# Nanobody recognition of a helix-turn-helix domain

The target is a helix-turn-helix domain protein from unclassified Caudoviricetes.

Target sequence: MKQMKPYGLVDRNIILNKNLSLEAKGIYGILMSLDGTDFELDEICECVSEGKEVVEKALNELVNHGFISFEK

Starting nanobody, numbered sequentially along the chain: QVQLQESGGGLVQPGGSLRLSCAASGSISSFASVGWYRQDPGKGRELVALIVLSREPKYAGSVKGRFTISRDNAKNTVYLEMSSLKPEDTAVYYCNARRVSITPDASEFWGQGTQVTVSS

Folding the sequences together gives this model.
């Protein structure tokens, strides 16, 4: 583990958004806690106990609200 | 950095078939999207086929029913099966892949392209 503080910063407009599921907010927190800005799907999945389908559903919510990107 | 390499292009008669391959230096299952684009000289690249996450593939209207995108995660390869080829399908075909990003501009990777020529 790098010598970083044990916490990260989250955007209140995302984490308090009532239109996002708990799963989407959890994945968002994971993305803000991982190093860098661009992530492989496998490294995101390794941070949760749920299956890939749950992760993909959460990612779809985040992209549909414009909070992340992975398609054009 | 991920490297993508296309192969399988060539010269084919109208009505013929080709299979394009795109080999990745990293795990292809790690990308949020993979796809094929094509470009005529002097024009922009246009989407041909796209797989996003585990969704059903999307196709340009002009290729629906004739082209099939697939991926083989074990071989780290994305395919484009092309059939009933027409002169209008003549183009350079590019493989594309994208990661998940918390910025507006997702990391995307392009191959160098493979030429497909459909002529009598």
């Amino acid at each position: 583990m790098k010598q970083m503080k044990p916490y990260g910063l989250v955007d209140r407009n995302i984490i308090l958004n009532k239109n996002l599921s708990l799963e989407a907010k959890g994945i968002y927190g994971i993305l803000m806690s991982l190093d860098g800005t661009d992530f492989e799907l496998d490294e995101i999945c390794e941070c949760v106990s749920e299956g890939k389908e749950v992760v993909e559903k959460a990612l779809n919510e985040l992209v549909n609200h414009g909070f992340i990107s992975f398609e054009k | 950095q991920v490297q993508l390499q296309e192969s399988g292009g060539g010269l084919v008669q109208p009505g013929g078939s080709l299979r394009l391959s795109c080999a990745a230096s990293g795990s292809i299952s790690s990308f949020a999207s993979v796809g094929w684009y094509r470009q005529d000289p002097g024009k922009g690249r246009e989407l041909v086929a796209l797989i996003v996450l585990s969704r059903e593939p999307k196709y340009a209207g002009s290729v629906k029913g004739r082209f099939t995108i697939s991926r083989d995660n074990a071989k780290n390869t994305v395919y484009l099966e092309m059939s009933s080829l027409k002169p209008e399908d003549t183009a350079v075909y590019y493989c594309n892949a994208r990661r998940v990003s918390i910025t507006p501009d997702a990391s995307e990777f392009w191959g160098q392209g493979t030429q497909v020529t459909v002529s009598s």

All structures and effects described here are predicted by computation and assessed at the interface, not measured.

## The CDR loops and the target's hydrophobic surface

The first design pairs nanobody substitutions S29H and I102D. S29, in CDR1, only grazes the target, while I102, in CDR3, lies against target L31, M32, T37 and F39. The pair is predicted to diminish binding sharply, leaving no reliable bound structure. Placing a charge among greasy side chains is a plausible cause, though S29H may contribute.

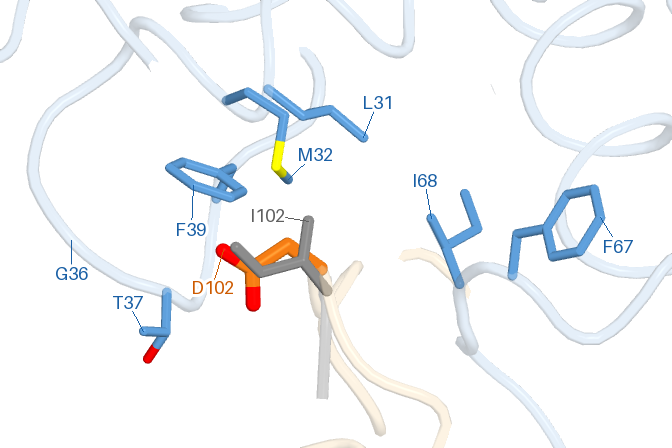
I102D beside target L31, M32, T37 and F39, with the old side chain gray, the new one orange and target residues blue. In every panel, a dashed line is a polar contact in that particular model; the discussion ignores those that don't recur across predictions.

Returning to the starting nanobody, the next design combines S30K, L53Y and S107L. S30 hydrogen-bonds to target L41 and D42, L53 in CDR2 rests on target E56 and F70, and S107 hydrogen-bonds to target D38. Predicted binding is greatly diminished, and the complex becomes uncertain. Each replacement is larger and both serine hydroxyls vanish, so blame cannot be assigned.

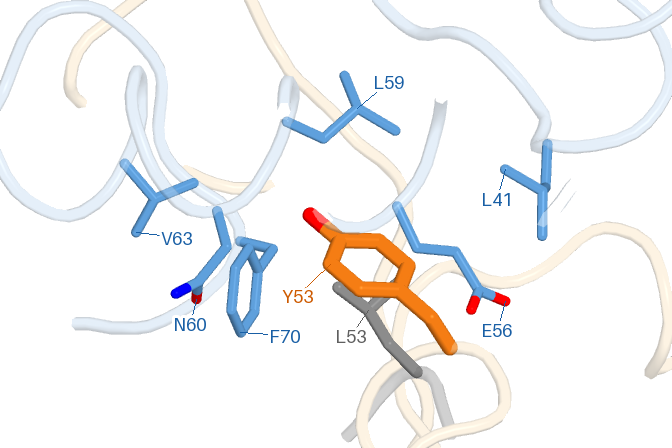
L53Y with target L41, E56, L59 and F70.

R98A and V100L alter CDR3, where R98 leans on target F70 near the like-charged K72, and V100 nestles among target L31, I44, L59 and F70. Together they are predicted to diminish binding severely, with no dependable placement. Leucine may overfill the valine's niche, or alanine may leave F70 poorly covered.

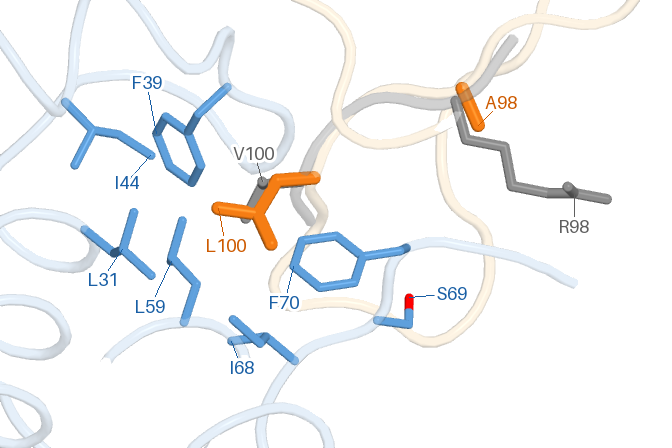
V100L and R98A with target L31, I44, L59 and F70.

## CDR2 and the target's N60 and E71

R55M replaces an arginine that hydrogen-bonds to target N60 and forms a salt bridge with target E71. This alone is predicted to diminish binding greatly, and no convincing complex emerges. Methionine offers length without charge or hydrogen-bond donors, which suggests that the polar tip matters here.

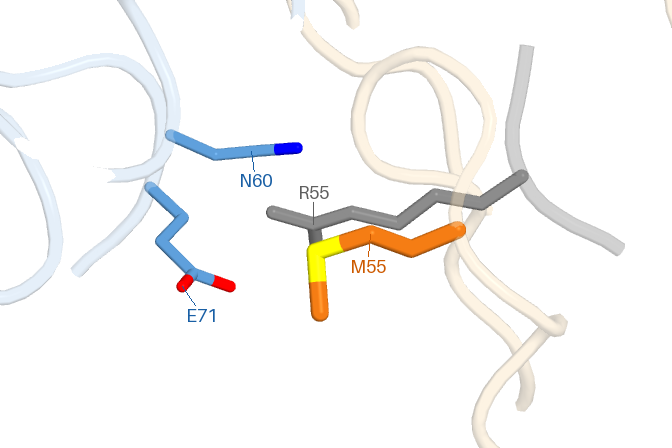
R55M with target N60 and E71.

V52H changes a valine lying against target F70 and E71. The substitution is predicted to diminish binding. Histidine keeps the F70 contact and hydrogen-bonds to target N60 and E71, but the nanobody loses R55's salt bridge and S54's backbone bond to target E56. The ring probably competes with R55 for its partners, so new hydrogen bonds need not mean a net gain.

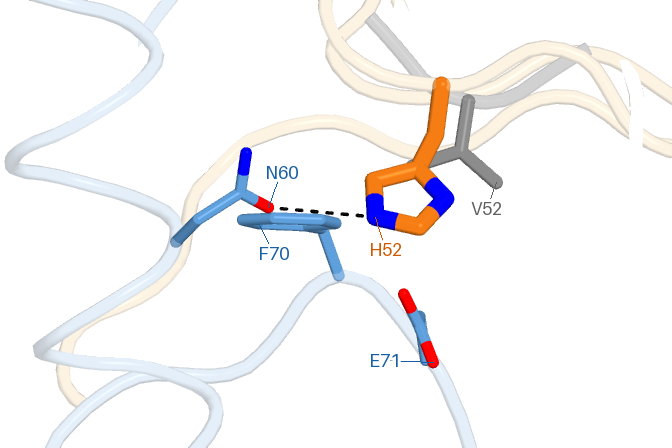
V52H with target N60, F70 and E71.

## The CDR3 backbone and the face around F70

Nanobody S101 hydrogen-bonds to target D38 and to the backbones of target T37 and S69. With S101R, predicted binding is drastically diminished and the pose is unresolved. An acidic neighbor might seem to suit arginine, but there is probably little room where the chains run so close.

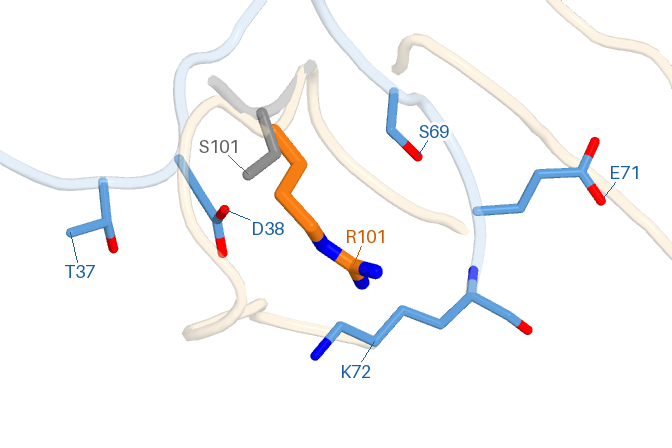
S101R with target T37, D38 and S69.

L53Q and V100L change two nanobody residues that both touch target F70. The combination is predicted to diminish binding steeply, without a trustworthy structure. Glutamine brings polarity to a largely nonpolar contact, and the recurrence of V100L casts suspicion on leucine without isolating it.

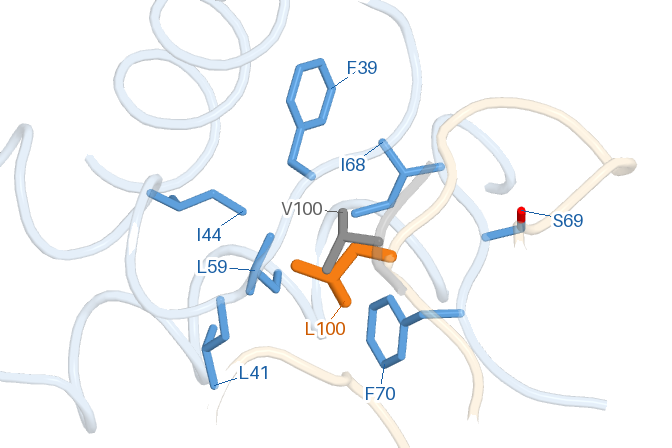
V100L, overlaid on the earlier design's pose, with target F39, I44, L59 and F70.

L53Y returns alongside S54A, which removes a hydroxyl hydrogen-bonded to target E56. A large loss of binding is predicted, and the nanobody cannot be placed with confidence. Tyrosine may be too bulky for the leucine's place between target E56 and F70, although the alanine's effect is inseparable.

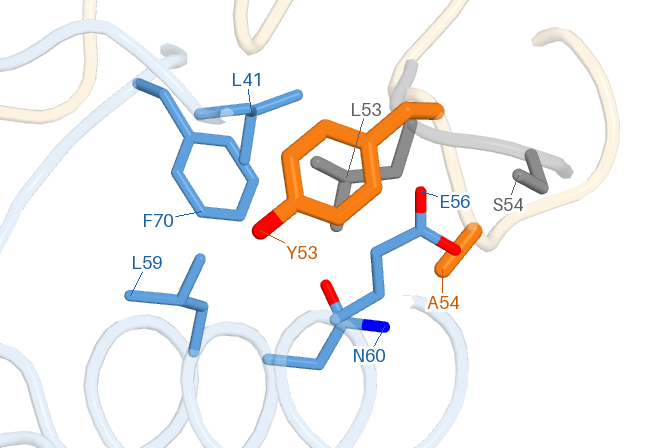
L53Y and S54A with target E56, L59 and F70.

A106P changes a CDR3 alanine that only brushes target D38 and S69. It is predicted to boost binding and is carried forward in the best design so far. Proline reaches target F70, E71 and K72, and nanobody D105 gains a salt bridge to K72. Added contact and a stiffer loop likely outweigh the losses, which include R55's salt bridge and nanobody S33's bond to the target F70 backbone.

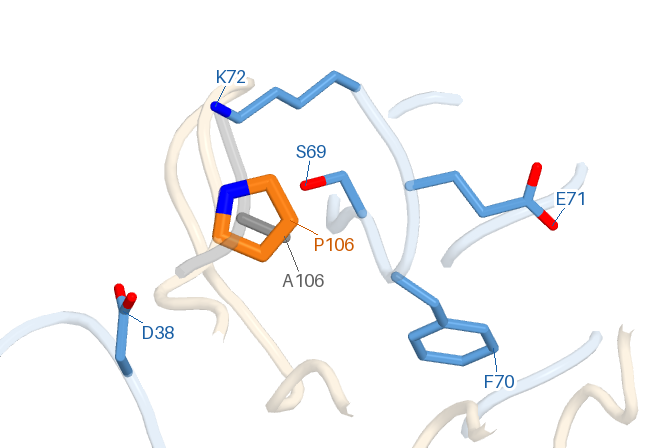
A106P with target S69, F70, E71 and K72.

On this background, S101K replaces the serine bonded to target T37, D38 and S69. It is predicted to diminish binding heavily, leaving the complex ill-defined. Like arginine, lysine is probably too long for the site.

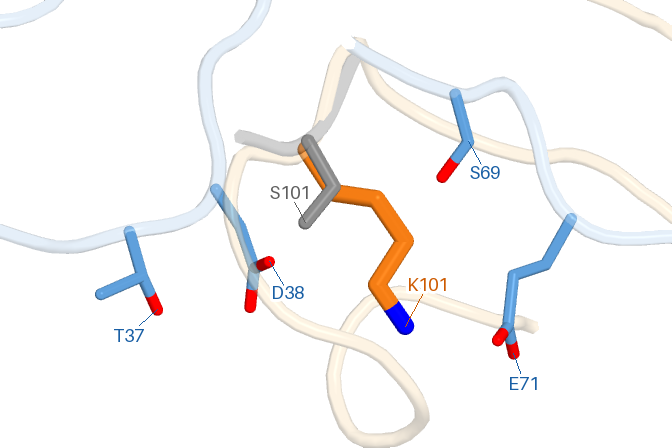
S101K with target T37, D38 and S69.

## The target's acidic stretch from D38 to D42

S30F, L53Y and R99I come together. S30 bonds to target L41 and D42, L53 touches target L41, E56 and F70, and R99 forms a salt bridge with target E40. Binding is predicted to be much diminished, with no credible pose. Besides the recurring tyrosine, trading polar groups for hydrophobic ones probably suits this acidic stretch poorly.

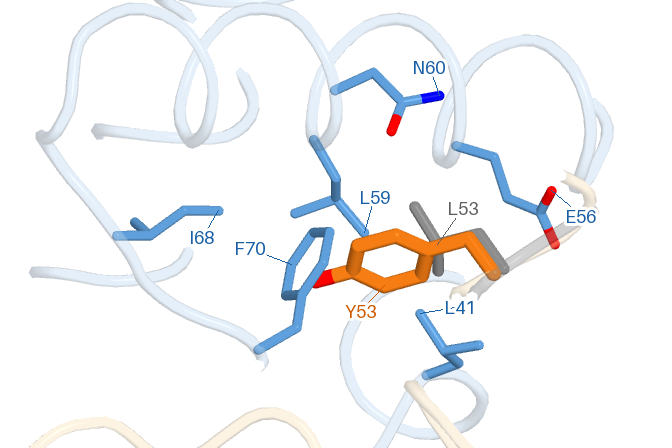
L53Y, overlaid on the earlier design's pose, with target L41, E56 and F70.

R98Y and S101L replace an arginine now only skimming target F70 and E71 and the serine beside target T37, D38 and S69. The pair is predicted to diminish binding strongly, and the arrangement becomes unreliable. Leucine fits the pattern of crowding at 101, leaving tyrosine's own effect unknown.

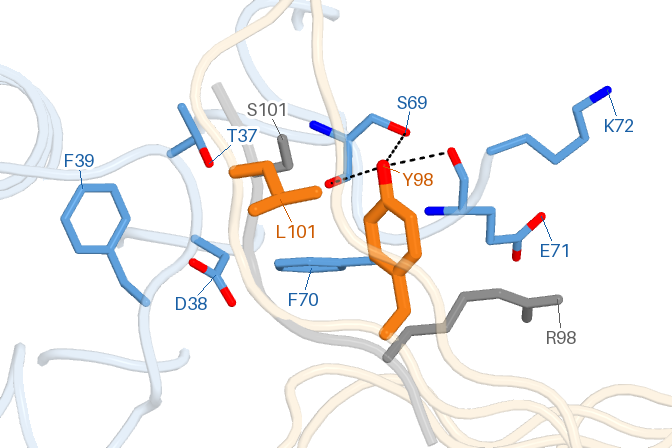
S101L and R98Y with target T37, D38, S69 and F70.

S101T alters the same serine, while D105E lengthens the aspartate paired with target K72. Predicted binding is essentially unchanged, and neither substitution is kept. Threonine retains the bonds to the target T37 and S69 backbones, while glutamate finds no stable partner. Nanobody R99 gains a salt bridge to target D38, but other hydrogen bonds disappear. A small hydroxyl-bearing residue appears acceptable at 101.

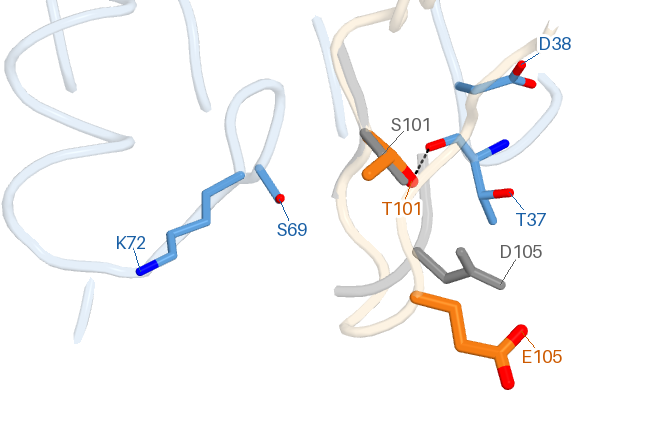
S101T and D105E with target T37, D38, S69 and K72.

S101Q offers an amide to the serine's partners, target T37, D38 and S69. The predicted result is greatly diminished binding, without a well-defined complex. Polarity alone seems insufficient, since only compact serine and threonine have been accommodated.

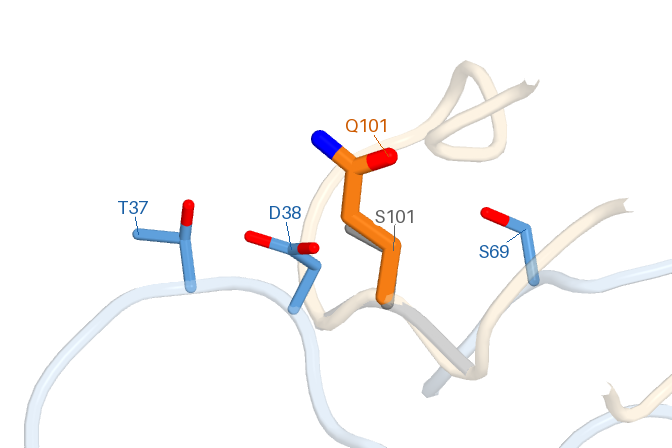
S101Q with target T37, D38 and S69.

S30N and S107P replace serines that hydrogen-bond to target D42 and D38, respectively. Together they are predicted to boost binding, and both join A106P in the best design so far. Asparagine bonds to both the side chain and backbone of D42, while proline gives up the hydrogen bonds to D38 but stays against it. Nanobody S33 and R55 recover their lost interactions. The amide's reach and a more rigid CDR3 could each contribute.

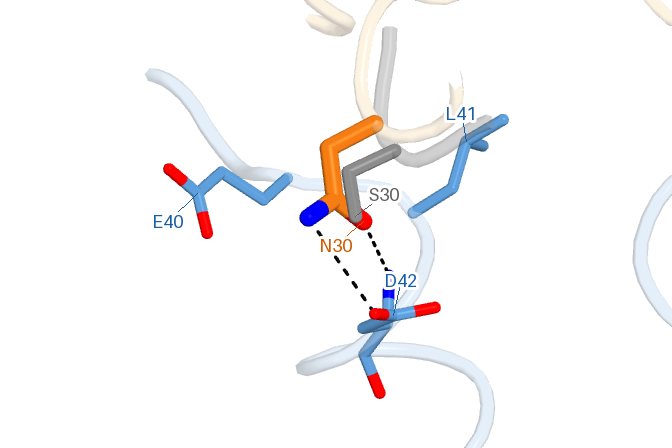
S30N with target E40, L41 and D42.

## The target's C-terminal residues and the helix bearing L59

R98I replaces the arginine that now rests against target F70. It is predicted to boost binding and is retained. Isoleucine spans target F70, E71 and K72, and nanobody E108 gains contact with K72, although S33's hydrogen bond is lost again. A branched hydrocarbon probably fits this surface better while removing a positive charge near the target lysine.

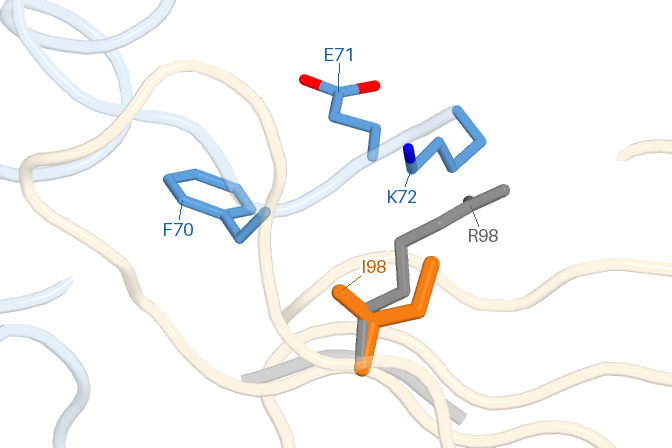
R98I with target F70, E71 and K72.

S27K, L53I and S54G follow. S27 has no lasting target contact, L53 touches target L41, E56 and F70, and S54 hydrogen-bonds to E56. The trio is predicted to boost binding and is kept. Lysine forms a salt bridge with target D42, and isoleucine adds contact with target L59 and a backbone bond to target N60. Glycine gives up the E56 bonds but may let CDR2 settle closer, and S33's bond returns. No single substitution can take the credit.

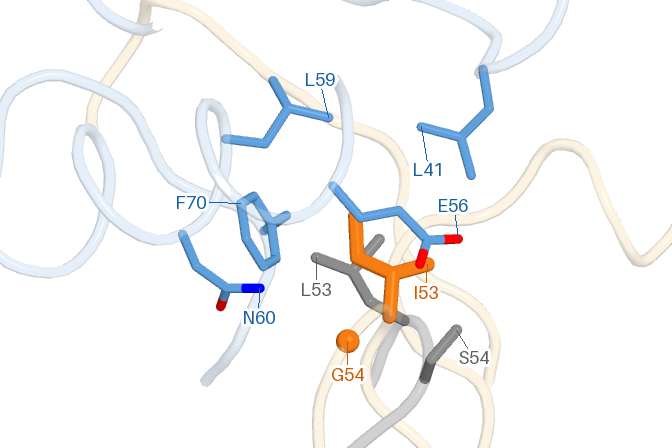
L53I and S54G with target L41, E56, L59, N60 and F70.

## The whole interface

The best design overall carries S27K, S30N, L53I, S54G, R98I, A106P and S107P. It is predicted to bind far better than the starting nanobody, through a confidently modelled interface.

Final sequence: QVQLQESGGGLVQPGGSLRLSCAASGKISNFASVGWYRQDPGKGRELVALIVIGREPKYAGSVKGRFTISRDNAKNTVYLEMSSLKPEDTAVYYCNAIRVSITPDPPEFWGQGTQVTVSS

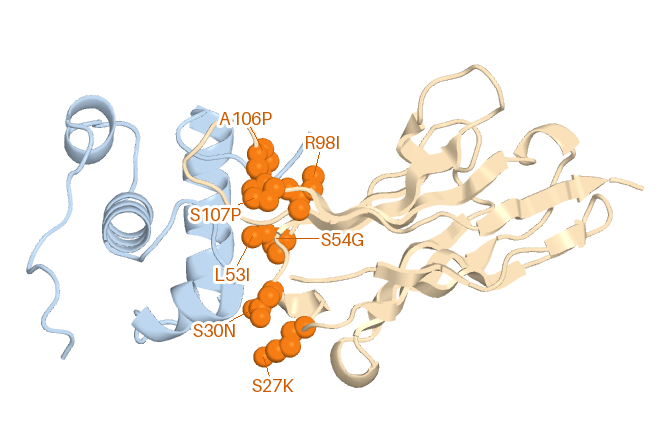
The final complex, with the target pale blue, the nanobody pale orange and substituted side chains as orange spheres.

The predictions favor aliphatic side chains over the target's hydrophobic surface: nanobody I53 and V100 against target L59 and F70, I98 along F70 to K72, and I102 against L31, M32 and F39. Nanobody residues 100 to 103 also make backbone hydrogen bonds with target T37, F39 and S69, and position 101 appears to need serine or threonine. Prolines at 106 and 107 suit the adjoining part of CDR3.

Around this core, the predictions favor complementary polar groups: nanobody K27 and N30 at target D42, R99 at D38, R55 at N60 and E71, and E108 at K72. They argue against long or bulky residues at 101, histidine at 52 and methionine at 55. Tyrosine or glutamine at 53, leucine at 100 and aspartate at 102 also look unfavorable, though each was seen only alongside other substitutions.